Client: The target is an amino acid ABC transporter substrate-binding protein from Gammaproteobacteria.

Target sequence: MKGRWRRGLLLSLAISLGAHAGEVQLVTGDDYAPLTGKSLAGAGVMSEVVQAAFARSGMSSSLAWQPWNRGYLMTRRGEYDATFPYIRAERRERDFLYSAPLYVSEQHLFSRAGDALELEDLARNGQLRLCHPLGWQLPRGVQAQVEQGLLIRHSPPGLAECAQLLLLGRDDLFVADLLLGHHALLSTGATGWRFHVSRSVLSRQTMHLIVPRSRAGAKALIERFDQGLAALRASGDYQRLIERMLANDALAEVQPFDEAR

Starting minibinder: MSFSFEIKELGDKVYLVKAFDEDGEFLATYHVINLDGPPGQDMFSLNRIKLGKPLSDGDVDEFEAIEDALEDFALDELIFKD

Structure prediction before any mutation:
Amino acid sequence: MKGRWRRGLLLSLAISLGAHAGEVQLVTGDDYAPLTGKSLAGAGVMSEVVQAAFARSGMSSSLAWQPWNRGYLMTRRGEYDATFPYIRAERRERDFLYSAPLYVSEQHLFSRAGDALELEDLARNGQLRLCHPLGWQLPRGVQAQVEQGLLIRHSPPGLAECAQLLLLGRDDLFVADLLLGHHALLSTGATGWRFHVSRSVLSRQTMHLIVPRSRAGAKALIERFDQGLAALRASGDYQRLIERMLANDALAEVQPFDEAR
Amino acid sequence: MSFSFEIKELGDKVYLVKAFDEDGEFLATYHVINLDGPPGQDMFSLNRIKLGKPLSDGDVDEFEAIEDALEDFALDELIFKD
């Protein structure tokens, strides 16, 4: 009968979506509110973006939690498929491929509303007290003034302490991304206080998902992730996630001098 | 250019680390803190507290190489202590 054909097998059609149920194994760190954190809604806005982007590319993902340095090293060794959210660094580019940007981090000066500091005010006033947590990077223009002795640097453990010292009048400014700075101000528990966020953007950096170069299929994973991220942006869902963070009731109680609520 | 390091734990996440060149000559002592900071912050604080010899012109670039190697060493050796 019928030799017909034998289109043998469509078995090979199976797109390796998922290298099988192999969910994409993600790792991130706690204590980076509002970006990542176990207790945050959706595990933080960056976690929501990453997992939604994978889902839009047809991949499932799971999220593990590690100390930042351990999660980084485990990902470099291939024990996780990816980690986030990471800013570009020459050292990391040796070991990792980078996604399209998850978020654009814009550094601003934060000061008391009565002082309303901008970058050009720093040199003119002289001897202003900069609160800058240990290990944080500073924009070059600010770093140069610290090195010249024009700013007096105070280095508490974290940005929440800087926000408190600002309220107490013990320091005069701190530098942070808009989301991190507003969250730090909310963490003080202060209400009714007004802050100035500089109109100048002191530096701009992008945050990324990173995949170890040593991972089989690392480039394909990044490309599929980027397609999902682009779809998330095009749908408007990305903007809704970010706007939800900015419209949070706790954030709405903090009123930057120059921002509309 | 290869370096070696000797570690002394001073406390939770706090270390004293001596750096040596490939001939075993002492280069510097660092006070090292595992900051375990989120991205955009340093992974470690590396504070040079003692020198094997006084600084001279051009030493900045050499110490940058030592400190890059020290950060990789700290990742490999210090993070599993939590």
């Amino acid at each position: 009968m019928k030799g017909r054909w034998r289109r043998g097998l469509l078995l090979s059609l199976a797109i390796s979506l998922g290298a099988h149920a192999g969910e994409v194994q993600l790792v991130t760190g706690d204590d980076y509110a509002p970006l990542t954190g176990k207790s945050l809604a959706g595990a933080g806005v960056m976690s929501e973006v990453v997992q939604a982007a994978f889902a839009r590319s047809g991949m499932s993902s799971s999220l593990a939690w590690q100390p930042w340095n351990r999660g980084y090293l485990m990902t470099r060794r291939g024990e996780y498929d990816a980690t986030f959210p990471y800013i570009r660094a020459e050292r990391r580019e040796r070991d990792f491929l980078y996604s399209a940007p998850l978020y654009v981090s814009e550094q601003h000066l934060f000061s008391r509303a009565g002082d309303a500091l901008e970058l050009e005010d720093l040199a003119r006033n002289g001897q202003l007290r900069l609160c800058h947590p240990l290990g944080w990077q500073l924009p070059r223009g600010v770093q140069a003034q610290v090195e010249q002795g024009l700013l007096i640097r105070h280095s508490p453990p974290g940005l929440a302490e800087c926000a408190q010292l600002l309220l107490l009048g013990r320091d005069d400014l701190f530098v942070a991304d808009l989301l991190l700075g507003h969250h730090a101000l909310l963490s003080t528990g202060a209400t009714g206080w007004r802050f100035h966020v500089s109109r100048s953007v002191l530096s701009r950096q992008t945050m990324h998902l990173i995949v170890p170069r040593s991972r089989a299929g690392a480039k394909a994973l990044i490309e599929r992730f980027d397609q999902g991220l682009a779809a998330l942006r095009a749908s408007g869902d990305y903007q809704r996630l970010i706007e939800r963070m900015l419209a949070n009731d706790a954030l709405a109680e903090v009123q930057p001098f120059d921002e509309a609520r | 250019m290869s370096f070696s390091f000797e570690i002394k734990e001073l406390g939770d996440k706090v270390y004293l680390v001596k750096a040596f060149d490939e001939d075993g000559e002492f280069l510097a002592t660092y006070h090292v803190i595992n900051l375990d900071g989120p991205p955009g912050q340093d992974m470690f604080s590396l504070n040079r507290i003692k020198l094997g010899k006084p600084l001279s012109d051009g030493d900045v670039d050499e110490f940058e190489a030592i400190e890059d190697a020290l950060e990789d060493f700290a990742l490999d050796e210090l993070i599993f202590k939590d």

Consultant: All structures and binding changes discussed here are computed predictions, not laboratory measurements.

Client: How does changing the binder's Asp82 to Trp affect recognition of the target?

Consultant: Predicted recognition looks essentially the same. Asp82, at the tip of the binder's tail, forms a salt bridge with target Arg70, whereas tryptophan finds no lasting partner. That bridge seems dispensable. The starting design remains the baseline, the best design so far.

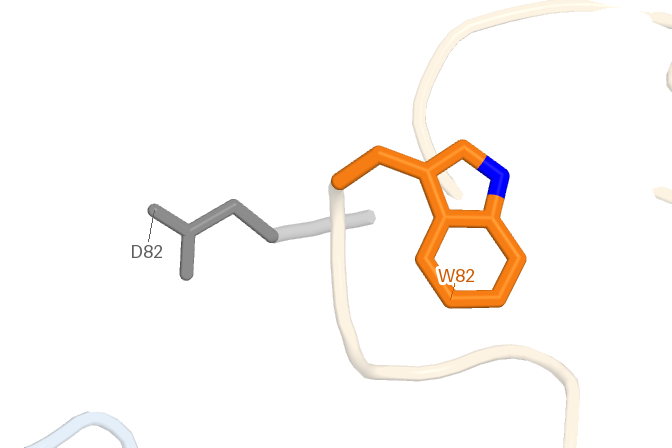
Asp82 to Trp, with the old side chain gray and the new one orange; target residues, otherwise blue, are too distant to appear. These views use one predicted model apiece and draw its polar contacts as dashes; some don't hold up in repeat predictions, and the text doesn't count them.

Client: Does the Asp42 to Tyr candidate enhance binding?

Consultant: No, it reduces predicted binding, so the baseline stays. In a binder loop, Asp42 rests against target Gly135, their backbones hydrogen-bonded, and also bonds to target Gln137. The tyrosine candidate cannot be placed reliably, so crowding by the ring is only a guess.

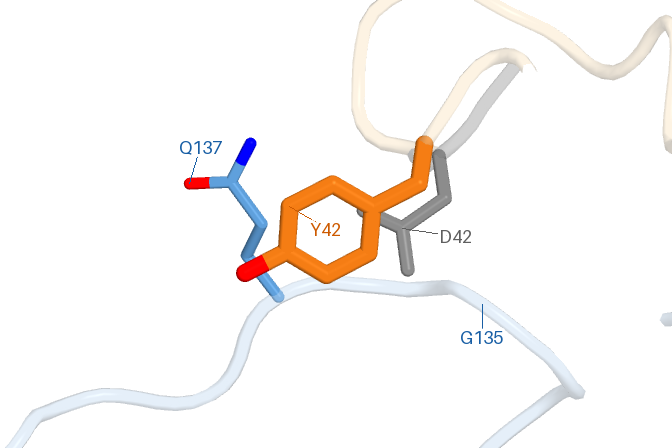
Asp42 to Tyr, with target Gly135 and Gln137.

Client: I'm deciding whether to order Gly37 to Met. Does it bind better or worse than the baseline?

Consultant: Worse; modelled binding drops, and glycine stays. This loop residue only grazes target Trp68, and the binder's placement becomes uncertain with methionine. Glycine allows backbone shapes that other residues resist, which the loop may need.

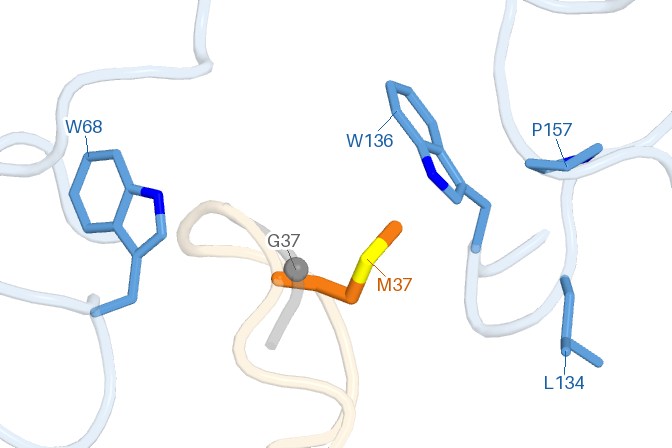
Gly37 to Met, with target Trp68, Leu134, Trp136 and Pro157.

Client: Choose one label for Asp42 to Leu: beneficial, detrimental, or neutral.

Consultant: Neutral, as predicted, so Asp42 stays. Leucine loses the hydrogen bond to target Gln137 but preserves the packing and backbone bond with target Gly135. This suggests that backbone position matters more here than charge.

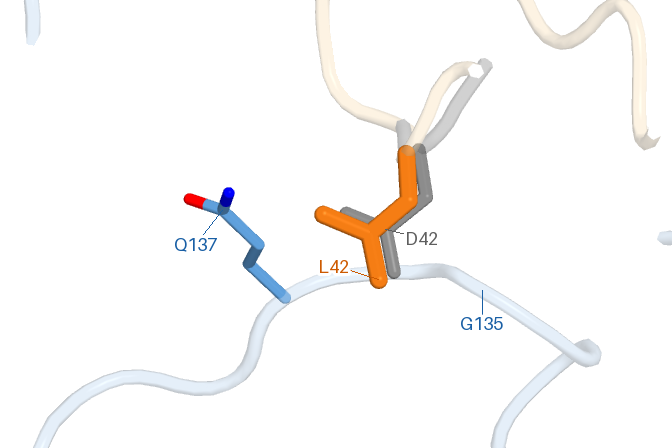
Asp42 to Leu, with target Gly135 and Gln137.

Client: Does Asp76 to Glu weaken or strengthen the binder's grip?

Consultant: It strengthens the predicted grip. This helix position keeps its salt bridges with target Arg76 and Arg77 and now also touches target Leu73. Glutamate's extra methylene probably supplies nonpolar contact while leaving the charge within reach of the arginines. Elsewhere, binder Gly40 gains a hydrogen bond with target Gln137, backbone to backbone. Glu76 joins the baseline.

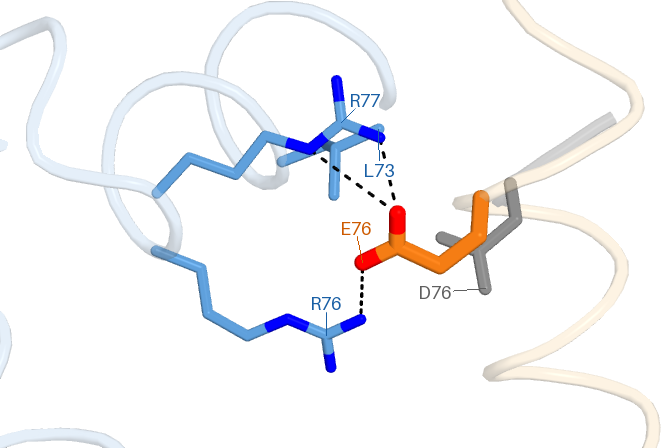
Asp76 to Glu, with target Leu73, Arg76 and Arg77.

Client: What does Gln41 to Leu do to recognition?

Consultant: Recognition is predicted to suffer. In the binder's loop, Gln41 hydrogen-bonds to the backbone of target Leu134 and lies against target Gly135 and Trp136. Leucine's side chain cannot make that bond and merely brushes the surface. Binder Gly40 also loses its bond to target Gln137, and a new salt bridge from binder Asp68 to target Arg94 apparently fails to compensate. Gln41 stays.

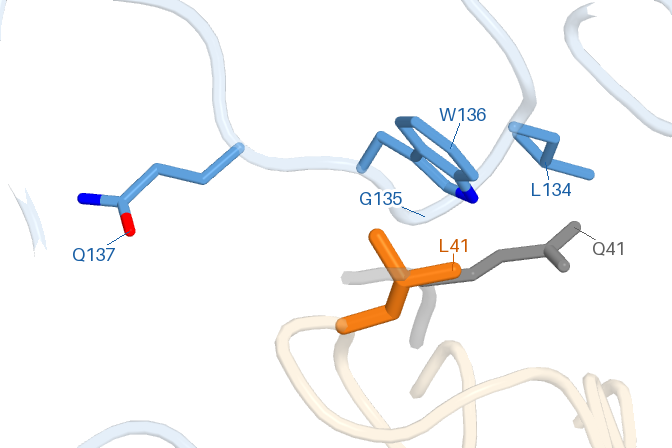
Gln41 to Leu, with target Leu134, Gly135, Trp136 and Gln137.

Client: Does the Gly40 to Glu replacement enhance binding?

Consultant: Yes, it enhances computed binding. Glycine offers only its backbone bond to target Gln137. Glutamate keeps that, adds hydrogen bonds to target Tyr32, Gln107 and Gln205, and nestles against target Tyr32, Trp136 and Met207. It seems to reach from the loop into unused space that suits both its nonpolar stem and its polar tip. Binder Asp68 also gains salt bridges with target Arg91 and Arg94. The baseline now carries Glu40 and Glu76.

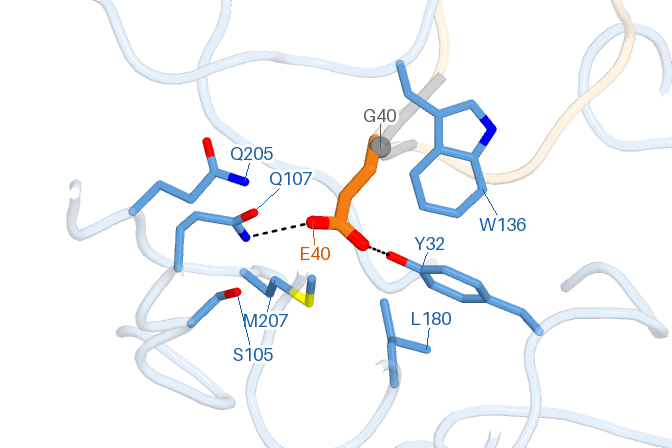
Gly40 to Glu, with target Tyr32, Gln107, Trp136, Gln205 and Met207 among the residues shown.

Client: Suppose I order Gln41 to Leu on this baseline. Is it better or worse?

Consultant: Far worse; expected binding drops sharply. Leucine now stays against target Gly135 and Trp136, but the hydrogen bond to target Leu134 is again missing. Other contacts shift both ways: binder Pro38 leaves target Trp136, for instance, and binder Asp42 trades packing against target Gly135 for a bond to target Gln137. Losing in both settings suggests that glutamine's polar amide matters, and it stays.

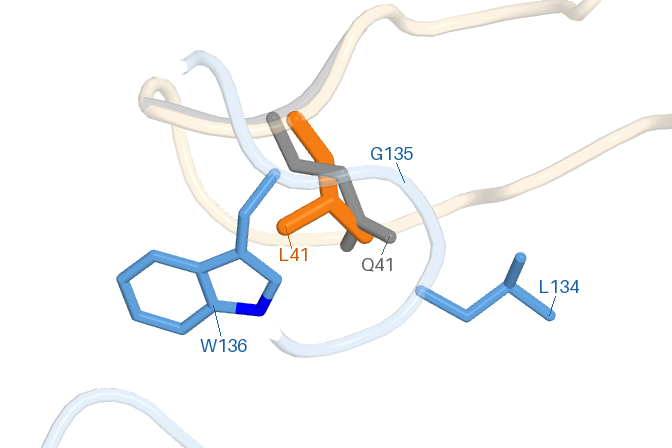
Gln41 to Leu, with target Leu134, Gly135 and Trp136.

Client: Is Asn34 to Asp beneficial, detrimental, or neutral?

Consultant: Neutral in the predictions. Either residue hydrogen-bonds from this binder strand to target Asn69, plausibly because they are similar in shape and both accept hydrogen bonds. Binder Glu40 gains a bond to target Ser105 without evident benefit. The baseline keeps Asn34.

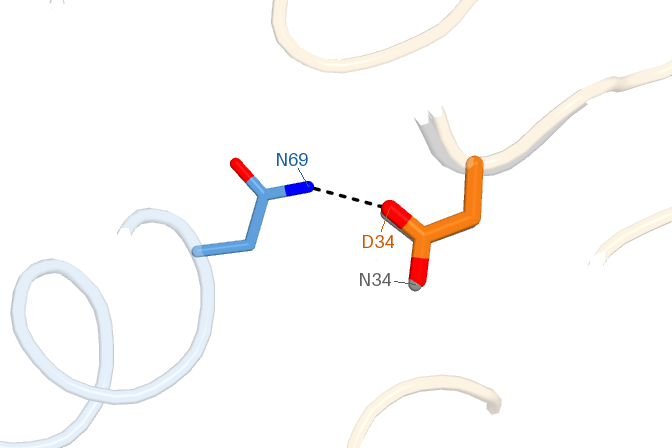
Asn34 to Asp, with target Asn69.

Client: Would Met43 to Leu weaken or strengthen the grip?

Consultant: It weakens the modelled grip, so methionine stays. At this loop position, both residues sit against target Asn69 and Tyr72 and bond to that asparagine through their backbone. The contacts do not explain the loss.

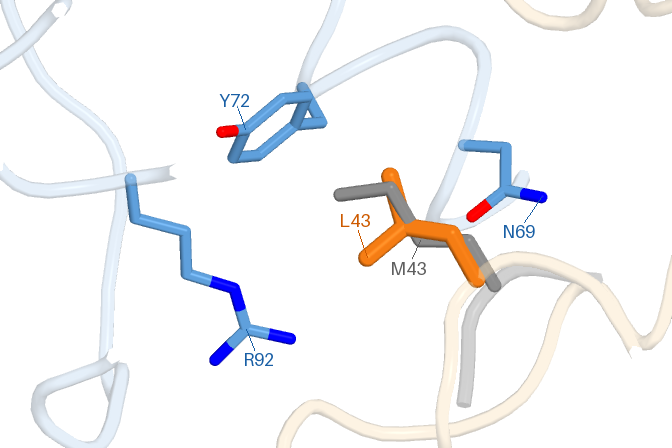
Met43 to Leu, with target Asn69, Tyr72 and Arg92.

Client: How well does the binder recognise the target with Met43 to Ile?

Consultant: Predicted recognition suffers greatly. Isoleucine keeps methionine's contacts, but others disappear: binder Glu40's bond to target Gln107, binder Asp42's packing against target Gly135, and binder Asp68's salt bridge with target Arg91. Methionine's flexible, unbranched chain may fit where branched ones sit awkwardly, with branching next to the backbone disturbing the loop most. The baseline is unchanged.

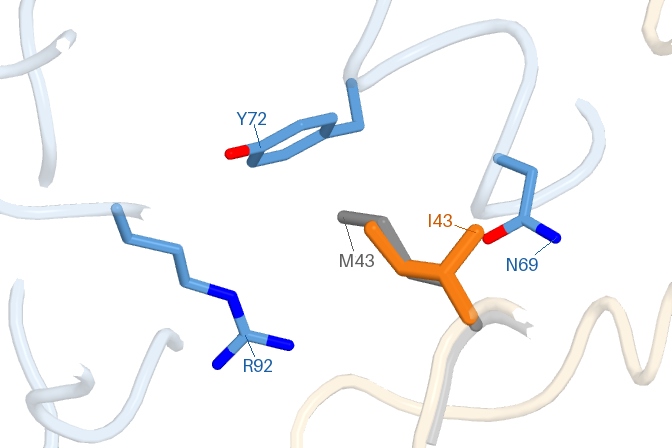
Met43 to Ile, with target Asn69, Tyr72 and Arg92.

Client: Does the Ile79 to Ala candidate enhance binding?

Consultant: Yes, binding is predicted to improve. In the tail after the helix, alanine touches target Asn69, Arg70 and Leu73 just as isoleucine does, and its backbone still bonds to that arginine. Binder Asp36 gains packing against target Asn69, and binder Glu76 against target Leu73, which binder Phe80 leaves. The unchanged local contacts give no clear reason, though a smaller side chain may let its neighbours settle better. Ala79 enters the baseline.

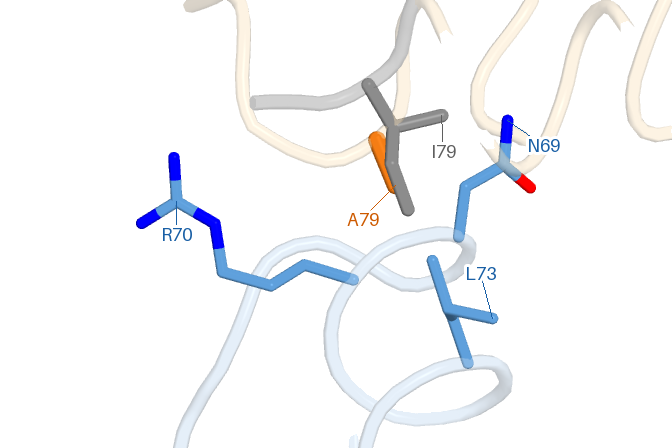
Ile79 to Ala, with target Asn69, Arg70 and Leu73.

Client: I'm considering ordering Asp42 to Glu. Does it bind better or worse than the baseline?

Consultant: Neither; computed binding is about the same. The longer acid keeps the backbone bond and packing with target Gly135, again suggesting that the backbone does the work. Binder Phe80 regains contact with target Leu73, to no clear advantage. Asp42 stays.

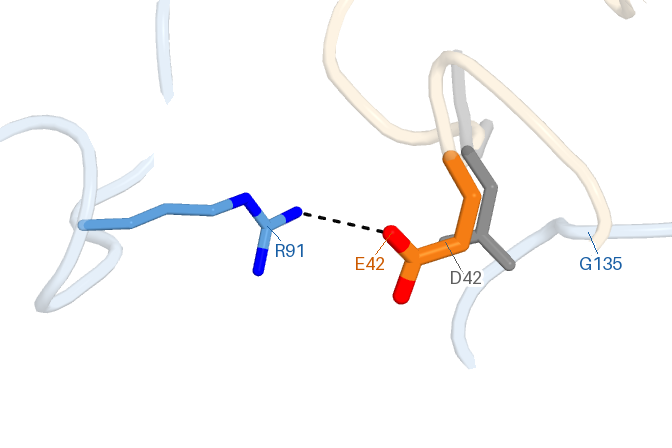
Asp42 to Glu, with target Arg91 and Gly135.

Client: Which label fits Phe80 to Tyr: beneficial, detrimental, or neutral?

Consultant: Neutral is the prediction. Phenylalanine in the binder's tail leans on target Arg70 and Met74. Tyrosine loses the methionine contact, but stays against the arginine and bonds to it through its own backbone. These changes may offset each other, and Phe80 stays.

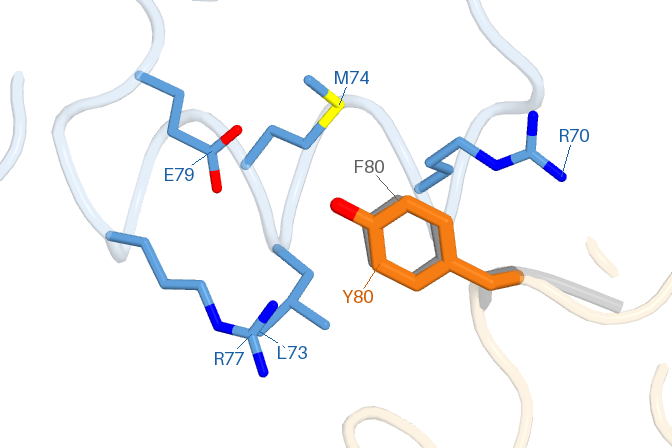
Phe80 to Tyr, with target Arg70, Leu73, Met74, Arg77 and Glu79.

Client: Does the Asp82 to Leu replacement weaken or strengthen the grip?

Consultant: Neither; the predicted grip is essentially unchanged. Leucine exchanges the salt bridge with target Arg70 for nonpolar contact with target Pro67. As with tryptophan, the end of the chain appears tolerant. The baseline keeps Asp82.

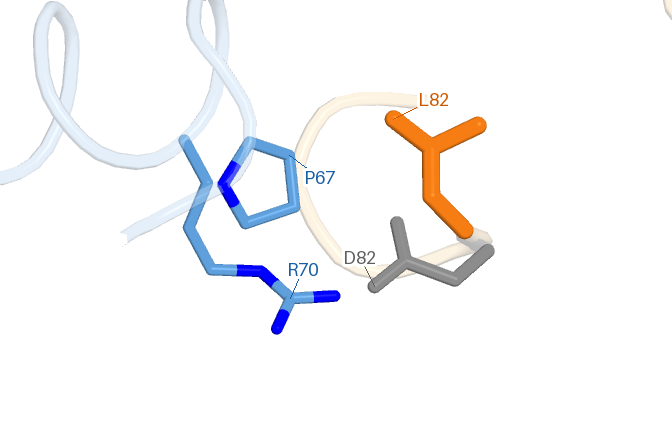
Asp82 to Leu, with target Pro67 and Arg70.

Client: Which candidate is best overall?

Consultant: The one combining Asp76 to Glu, Gly40 to Glu and Ile79 to Ala. Its predicted binding is far better than the starting design's, and its interface is modelled with confidence.

Its sequence: MSFSFEIKELGDKVYLVKAFDEDGEFLATYHVINLDGPPEQDMFSLNRIKLGKPLSDGDVDEFEAIEDALEDFALEELAFKD

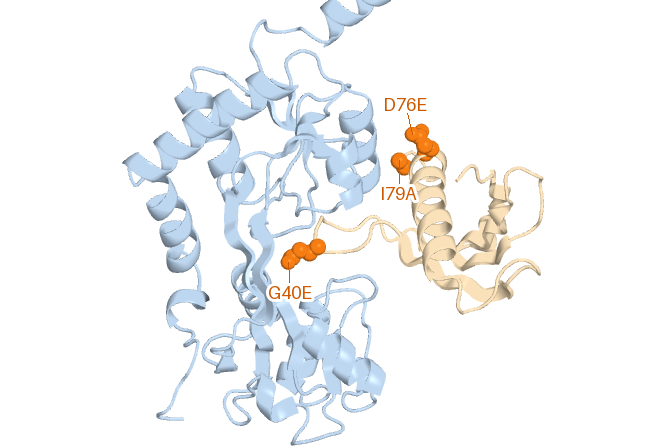
The whole final complex, with the target pale blue, the binder pale orange and the side chains that differ from the start as orange spheres.

Client: What does this target want from a binder?

Consultant: The predictions favor a loop fitted closely to the target's aromatic residues. Binder Pro38 and Pro39 lie against target Tyr32 and Trp68, though no replacement tests them. Within that loop, the preferences are glycine at 37, glutamate at 40 to reach target Tyr32 and Gln107, glutamine at 41 to bond with the backbone of target Leu134, and methionine at 43 against target Asn69 and Tyr72.

They also favor an acidic helix face opposite target Arg76, Arg77 and Arg91, with glutamate over aspartate at binder position 76, followed by a small alanine at 79. Binder positions 34, 80 and 82 tolerate the replacements tried, and 42 accepts leucine or glutamate with its backbone bond intact. The binder choices to avoid, on these predictions, are methionine at 37, leucine at 41, tyrosine at 42, and branched leucine or especially isoleucine at 43.